How does an antibody grip a surface where flexible, positively charged lysines sit beside small hydrophobic patches and exposed loop backbone? That is the problem posed by this site on a SAP domain-containing protein from Negativicutes.

Target sequence: MIIKEIRKFANEKGIVLPKKATKEVLIHTIQVAEGNNSCYATKKICYDHSCLWHEDCRKTFKNKKSHE

Starting antibody Fv: VH: QVQLQQSGGGLVQPGGSMKIFCAASGFSSSIKFMDWVRQSPEKGLEWVAEIEKDGDDYETYYAESVKGRFTITRDDSKSRMSLQMNSLRAEDTGIYYCSGDEGDPQYWGQGTTVTVSS VL: DIQLTQTPLSLPVSLGDQASISCRSSQSVFSYYGENYLHWYLQKPGQSPKLLIYKNIFLASGVPDRFSGSGSGTDFTLKISSVEAEDLGVYFCSQINETETFGGGTKLEIK

Predicted structure:
Amino acid sequence: MIIKEIRKFANEKGIVLPKKATKEVLIHTIQVAEGNNSCYATKKICYDHSCLWHEDCRKTFKNKKSHE
Amino acid sequence: QVQLQQSGGGLVQPGGSMKIFCAASGFSSSIKFMDWVRQSPEKGLEWVAEIEKDGDDYETYYAESVKGRFTITRDDSKSRMSLQMNSLRAEDTGIYYCSGDEGDPQYWGQGTTVTVSS
Amino acid sequence: DIQLTQTPLSLPVSLGDQASISCRSSQSVFSYYGENYLHWYLQKPGQSPKLLIYKNIFLASGVPDRFSGSGSGTDFTLKISSVEAEDLGVYFCSQINETETFGGGTKLEIK
Repeated sequence: MIIKEIRKFANEKGIVLPKKATKEVLIHTIQVAEGNNSCYATKKICYDHSCLWHEDCRKTFKNKKSHE
Repeated sequence: QVQLQQSGGGLVQPGGSMKIFCAASGFSSSIKFMDWVRQSPEKGLEWVAEIEKDGDDYETYYAESVKGRFTITRDDSKSRMSLQMNSLRAEDTGIYYCSGDEGDPQYWGQGTTVTVSS
Repeated sequence: DIQLTQTPLSLPVSLGDQASISCRSSQSVFSYYGENYLHWYLQKPGQSPKLLIYKNIFLASGVPDRFSGSGSGTDFTLKISSVEAEDLGVYFCSQINETETFGGGTKLEIK
């Protein structure tokens, strides 16, 4: 998902998001606001394939590790 | 190191239009956030607009006081950001700064004065 | 929008004094895992603002450790442990949520 789509999703749900924030901060804020675990890009393996963020989560986690 | 150089500005009548510019020496496509912030004696520092880069896409954000009147644009091929200001009011008078943010570091232009007076 | 109120408006000091500047917000600033999105800027005469402290407690590059930030929620403080001539100017707090807002400024000046 691109930033525009993430912000549109939050706006439709009435979730206030900060400007000048990373995708991780934005998605964690949405997860917390919906009463979910703020797990985006924090796990090597995720079994929740119904998660809206699943594909993007794996990419972001992999990129974080490659910059160690 | 990125340096921001501003141009444009000056005197304009109420209801008029003006465009101001912010050019980067060594403008980098990695600058994620660019902003306009204005300063006046009456209101102090006031955020005006932001343009956010997300890959090949841009998102724009405006302060409520300027929404519908001001347009922020960015042209990476010219290493330049601009602010088109229409329907100018006396309250828009001030020093306009551009800024760029890559998370850390943050860059600021030198300021350009816009005066809206009859 | 979150309104930021700074006190005092003017803070006269002697060089070497400790200085303390307050920033109060009309509602809690955005927080992410304990990081408060409240920032401090210094503007010297004739210059643009310069980032001094970001997320309340982190010093920007090149900022000496005599500067510190503290507070949370709605009440924030900038401290200078020993004022030097280069510290004189106007200090602004700012917050970033869906909009960005600034405090009215505090002028640090010589008695």

All structures and binding outcomes here are computed, and none is measured. Numbering runs sequentially along each chain, not by an antibody scheme. Binder residues are marked VH or VL, and unmarked residues belong to the target. The starting design is the first running best.

What happens on swapping VH glutamate 50 to arginine, VH glutamate 59 to aspartate and VL glutamate 100 to aspartate?

Result: Predicted binding is weaker, and the starting design stays. Originally, VH Glu50 and VL Glu100 form salt bridges with Lys19 and Lys20, respectively, while VH Glu59 rests against Lys4. The candidate cannot be placed reliably. Arginine may repel the lysines and shorter acids may lose reach, but these effects cannot be separated.

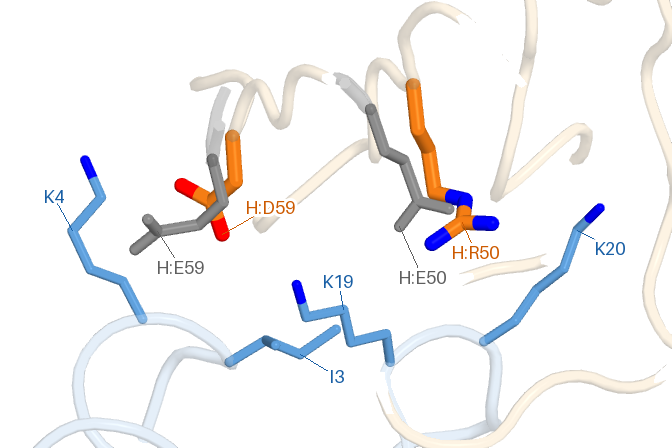
VH glutamate 50 to arginine and glutamate 59 to aspartate near Lys4, Lys19 and Lys20, with old side chains gray, new ones orange and target residues blue. Throughout, dashed lines are the polar contacts of just the one model drawn; some don't hold up in repeat predictions, and the text doesn't count them.

What about VL isoleucine 96 to leucine, in CDR-L3?

Result: This candidate comes out ahead in the prediction and becomes the running best. Both isomers touch Lys19, but VL Leu96 also makes a backbone-to-backbone hydrogen bond with it, while VL Asn97 loses its own. Moving the side-chain branch away from the backbone may let the loops pair more comfortably.

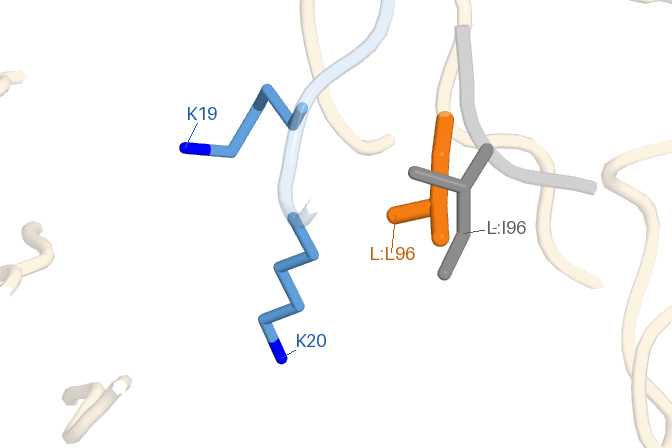
VL isoleucine 96 to leucine, beside Lys19 and Lys20.

How does VH tyrosine 58 to phenylalanine fare?

Result: It scores level with the running best and is not kept. Neither ring at this CDR-H2 position makes lasting contact with the target.

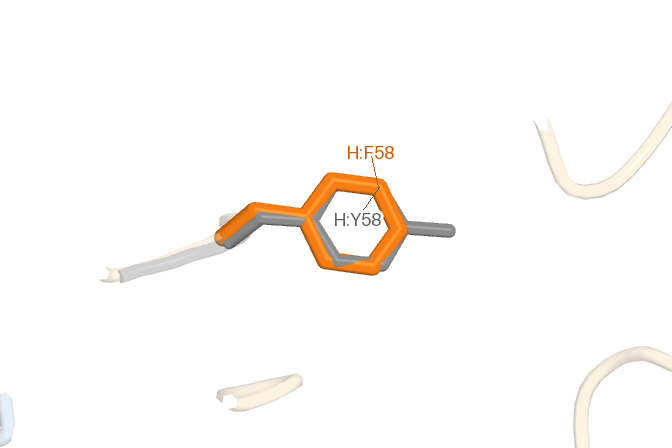
VH tyrosine 58 to phenylalanine, with no target residue nearby.

What follows from VH phenylalanine 33 to tyrosine, VL serine 31 to glutamate and VL glutamate 98 to glycine?

Result: Together they are predicted to stabilize the complex, and all three carry forward. Either ring at VH 33 lies against Lys20, and VL 31 has no stable contact before or after. VL Gly98 gives up packing against Val16 but keeps the backbone hydrogen bond with Leu17. Glycine's flexibility may ease that pairing, though no single swap can be credited.

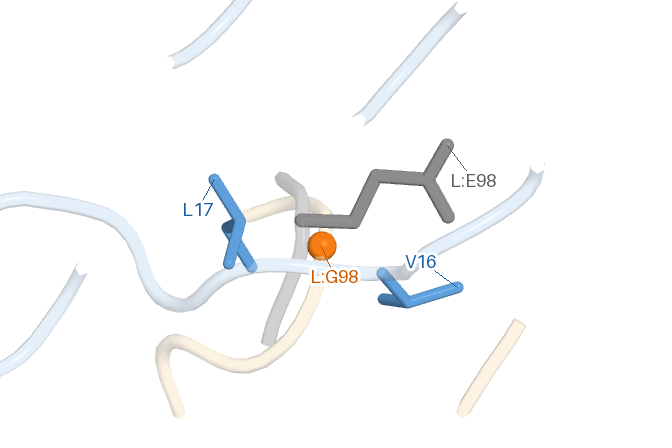
VL glutamate 98 to glycine, beside Val16 and Leu17.

And VH aspartate 101 to leucine, with VL phenylalanine 30 to leucine and VL threonine 99 to serine?

Result: The candidate scores far below the running best and is dropped. Beforehand, VH Asp101 in CDR-H3 forms a salt bridge with Lys20, VL Phe30 covers Pro18, Val25 and Thr29, and VL Thr99 grazes Lys19. No dependable new arrangement emerges, so lost charge pairing and reduced hydrophobic cover are only plausible causes.

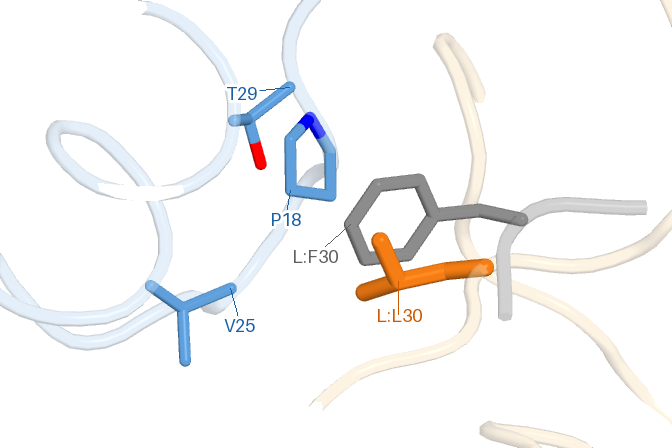
VL phenylalanine 30 to leucine, near Pro18, Val25 and Thr29.

What does VH aspartate 101 to glutamate do?

Result: Predicted binding is essentially unchanged, so aspartate stays. The longer acid preserves the Lys20 salt bridge and adds packing against that lysine, suggesting that either length can deliver the charge.

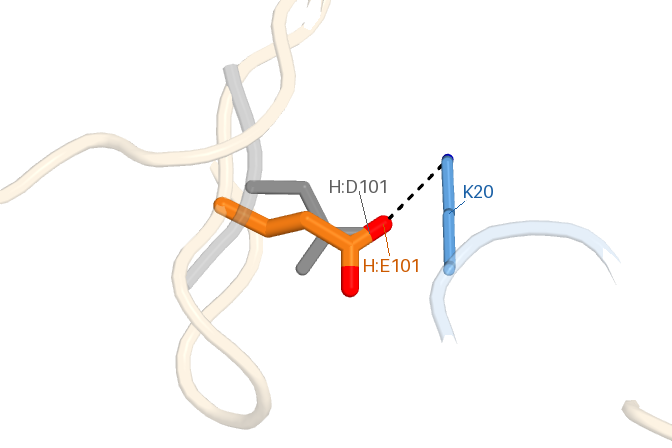
VH aspartate 101 to glutamate, beside Lys20.

How about VH tyrosine 33 to valine, in CDR-H1?

Result: It comes out far behind in the prediction, and tyrosine remains. Valine still touches Lys20, VH Asp54 gains a hydrogen bond to the Lys4 backbone, and VL Glu100 gains a salt bridge with Lys20. These contacts do not explain the loss. Perhaps a small branched group cannot shelter the lysine's hydrocarbon stem as a ring does.

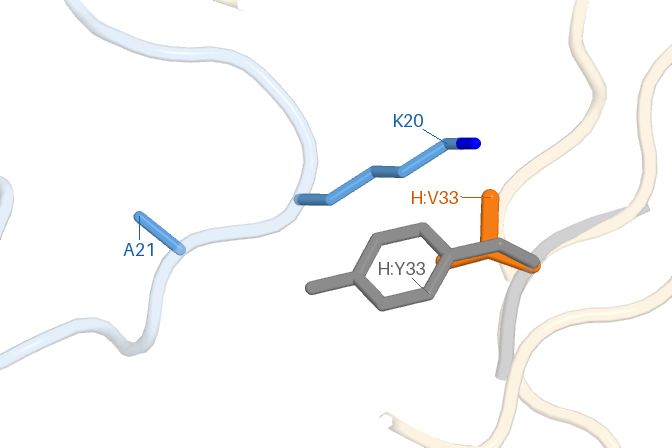
VH tyrosine 33 to valine, near Lys20 and Ala21.

What comes of pairing VH tyrosine 33 to threonine with VL glycine 98 to methionine?

Result: Predicted binding is much weaker, and neither swap is kept. The old residues pack against Lys20 and bond to the Leu17 backbone, respectively, while the new contacts are uncertain. Given the valine result, losing the ring could suffice, which leaves methionine's effect unknown.

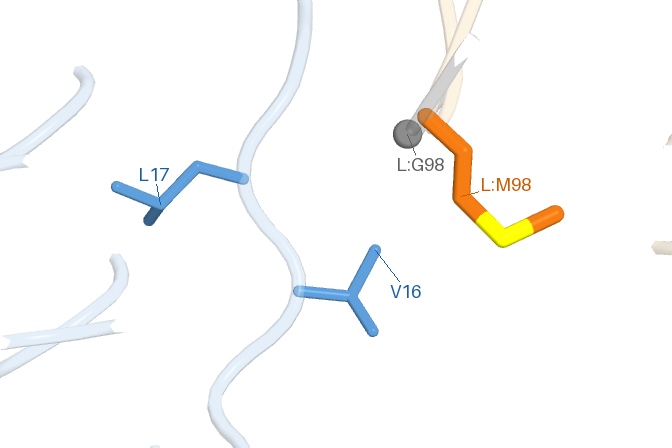
VL glycine 98 to methionine, near Val16 and Leu17.

What of VH aspartate 54 to proline, VH aspartate 101 to tyrosine and VL glycine 98 to alanine?

Result: The set is predicted to destabilize the complex greatly and is discarded. No trustworthy geometry shows what replaces the bonds to Ile3, Lys20 and Leu17. Proline cannot hydrogen-bond through its side chain, tyrosine cannot supply aspartate's charge, and alanine restricts the backbone more than glycine. Any of these might contribute.

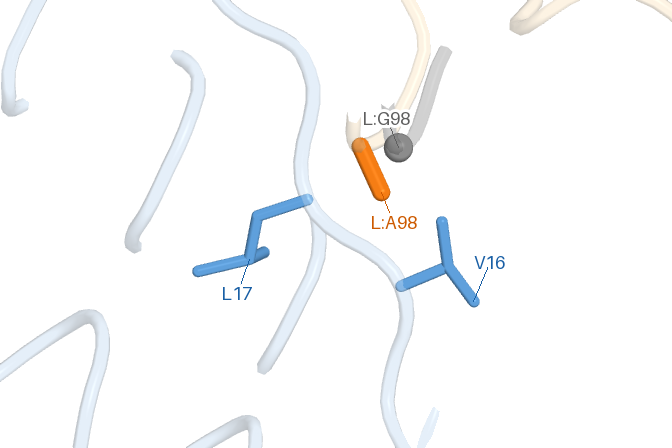
VL glycine 98 to alanine, near Val16 and Leu17.

How does VH tyrosine 58 to phenylalanine fare on the present running best?

Result: The prediction again hardly moves, and tyrosine stays. Neither residue steadily engages the target, so the hydroxyl appears to matter little.

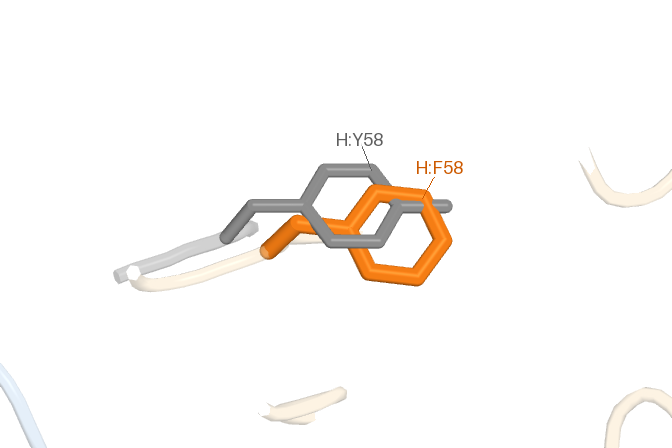
VH tyrosine 58 to phenylalanine, with no target residue close enough to show.

What happens with VH tyrosine 33 to glutamate?

Result: This candidate scores far below the running best and is set aside. The ring that lies against Lys20 is gone, and the binder finds no reliable placement. Although an acid could pair with lysine, this position seems to need a broad packing surface instead.

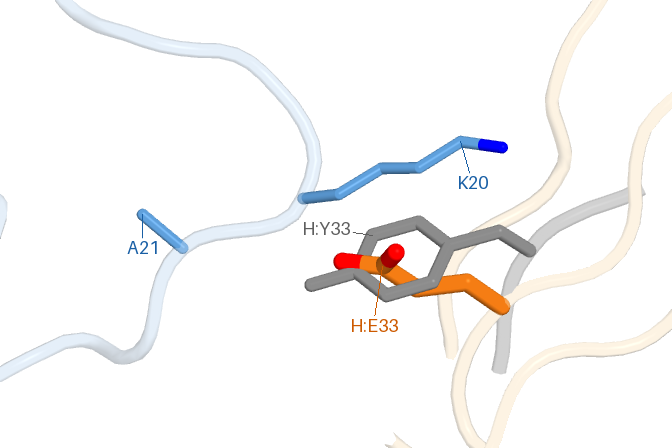
VH tyrosine 33 to glutamate, near Lys20 and Ala21.

And VL isoleucine 57 to threonine, in CDR-L2?

Result: The two designs score about alike, so isoleucine remains. Neither the hydrophobic side chain nor the smaller polar one holds a contact with the target.

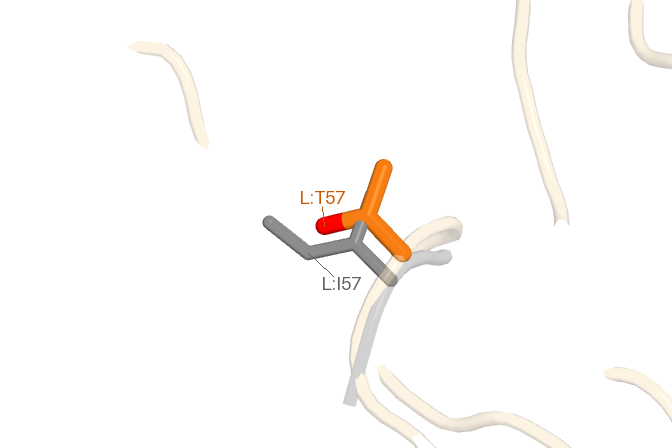
VL isoleucine 57 to threonine, with no target residue nearby.

What is the effect of VL leucine 96 to arginine?

Result: Predicted binding is about the same, and leucine is retained. Arginine keeps the backbone hydrogen bond with Lys19 but shifts its packing to Lys20, bringing like charges close, while VL Glu100 loses touch with Lys19. The preserved backbone bond may explain the tolerance.

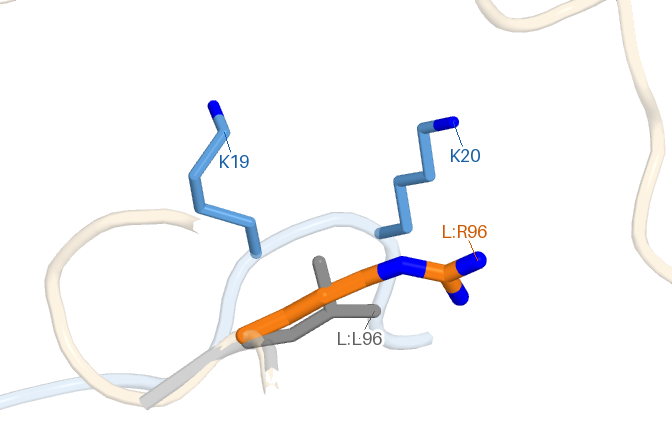
VL leucine 96 to arginine, beside Lys19 and Lys20.

What about VH aspartate 54 to glutamate, in CDR-H2?

Result: It comes out roughly even in the prediction and is not adopted. Both acids touch Ile3 and hydrogen-bond to its backbone. Glutamate also reaches Ile2, without evident benefit.

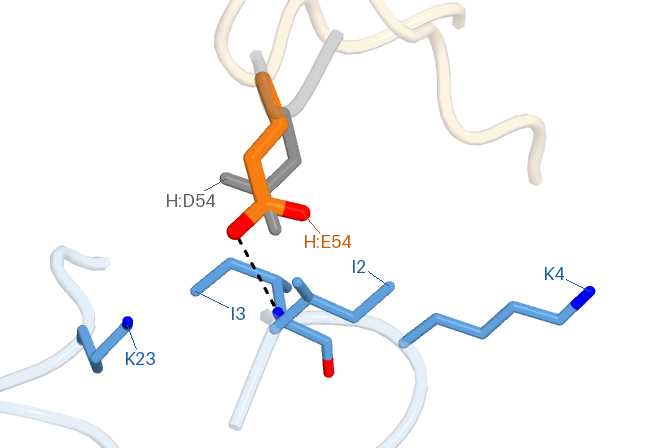
VH aspartate 54 to glutamate, near Ile2, Ile3 and Lys4.

How does VH glutamate 50 to alanine compare?

Result: Predicted binding is far weaker, so glutamate stays. VH Glu50 forms a salt bridge with Lys19 and lies against Lys20, whereas the alanine candidate has no convincing bound arrangement. The swap removes both charge and bulk, and either could matter.

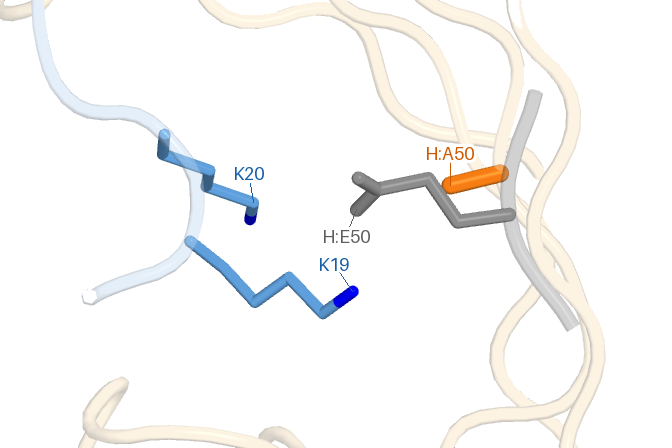
VH glutamate 50 to alanine, beside Lys19 and Lys20.

What does VH tyrosine 33 to tryptophan do?

Result: It scores on a par with the running best, which keeps tyrosine. Tryptophan maintains the Lys20 packing and extends to Ala21. Set against valine and glutamate, this suggests that an aromatic face is what counts.

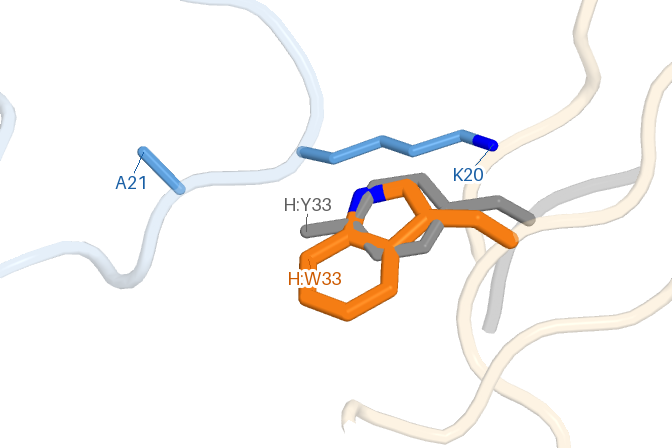
VH tyrosine 33 to tryptophan, near Lys20 and Ala21.

What follows from VL glutamate 100 to isoleucine?

Result: Predicted binding is stronger, making this the running best. Both side chains lie against Lys19. Around them, VH Tyr61 gains packing against Lys19, the VL Gly98 backbone gains a hydrogen bond to it, and VH Tyr33 bonds to the Ala21 backbone. VH Glu50 loses its Lys19 salt bridge. A hydrophobic neighbor may seat the lysine's stem well enough to outweigh that loss.

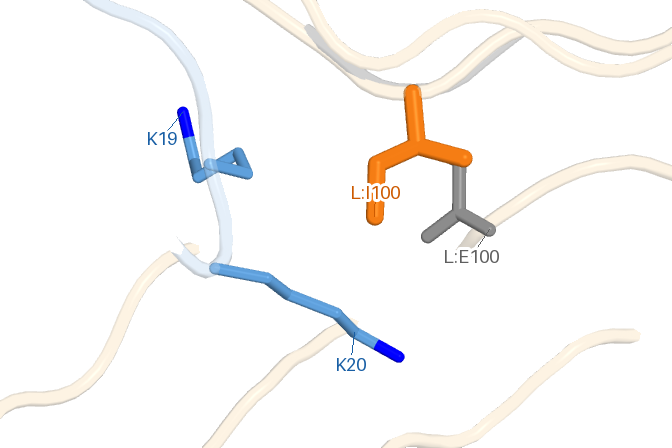
VL glutamate 100 to isoleucine, beside Lys19 and Lys20.

What happens with VL leucine 38 to phenylalanine and VL asparagine 97 to leucine?

Result: The pair comes out ahead in the prediction, and both are kept. Where VL Asn97 only brushes Val16, Leu17 and Pro18, leucine nestles against them, a sensible match for a nonpolar stretch. VL 38 has no steady target contact in either form, but neighboring VL Tyr37 now meets Pro18 and Ala21. The gain could come from either swap or both.

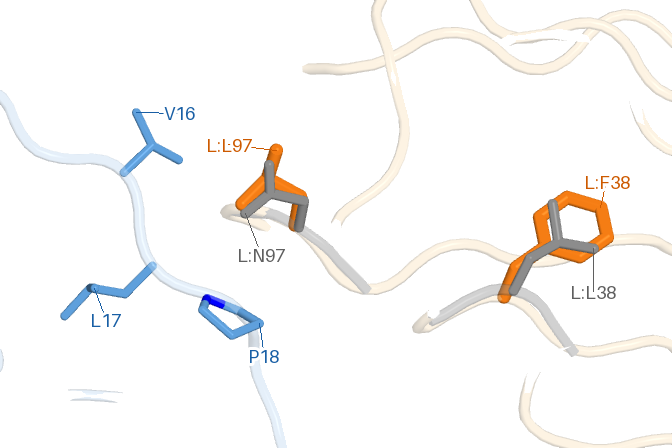
VL asparagine 97 to leucine and leucine 38 to phenylalanine, with Val16, Leu17 and Pro18.

That candidate is the overall best. It scores far above the start, with moderate confidence in its modelled interface, and carries VH Tyr33 along with VL Glu31, Phe38, Leu96, Leu97, Gly98 and Ile100.

Final design: VH: QVQLQQSGGGLVQPGGSMKIFCAASGFSSSIKYMDWVRQSPEKGLEWVAEIEKDGDDYETYYAESVKGRFTITRDDSKSRMSLQMNSLRAEDTGIYYCSGDEGDPQYWGQGTTVTVSS VL: DIQLTQTPLSLPVSLGDQASISCRSSQSVFEYYGENYFHWYLQKPGQSPKLLIYKNIFLASGVPDRFSGSGSGTDFTLKISSVEAEDLGVYFCSQLLGTITFGGGTKLEIK

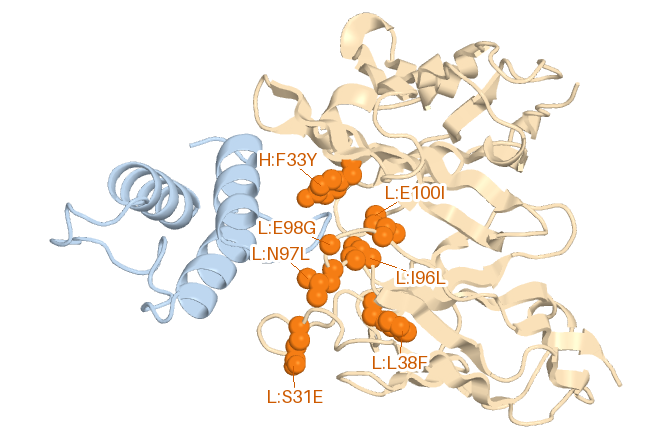
The final complex, with the target pale blue, the binder pale orange and side chains that differ from the start as orange spheres.

So what does this target want from a binder? The predictions favor surrounding Lys20 with an aromatic ring at VH 33 and acids at VH 35, 50 and 101, although VH 35 is never varied. For Lys19 they favor packing from VL Ile100, alongside VH Trp47 and VH Tyr61. VL Leu96 and VL Gly98 pair with the target loop's backbone, and VL Leu97 covers its nonpolar stretch.

Further out, the modelled interface uses the rings of VL Phe30 and VL Tyr32 around Val25, and accepts either acid at VH 54 beside Ile3. The predictions argue against small or acidic replacements for the VH 33 ring and against trimming VH Glu50. Removing the VH 101 acid also looks risky, though that evidence comes only from combined swaps. The swaps at VH 58 and VL 57, which lack steady target contacts, bring no predicted gain.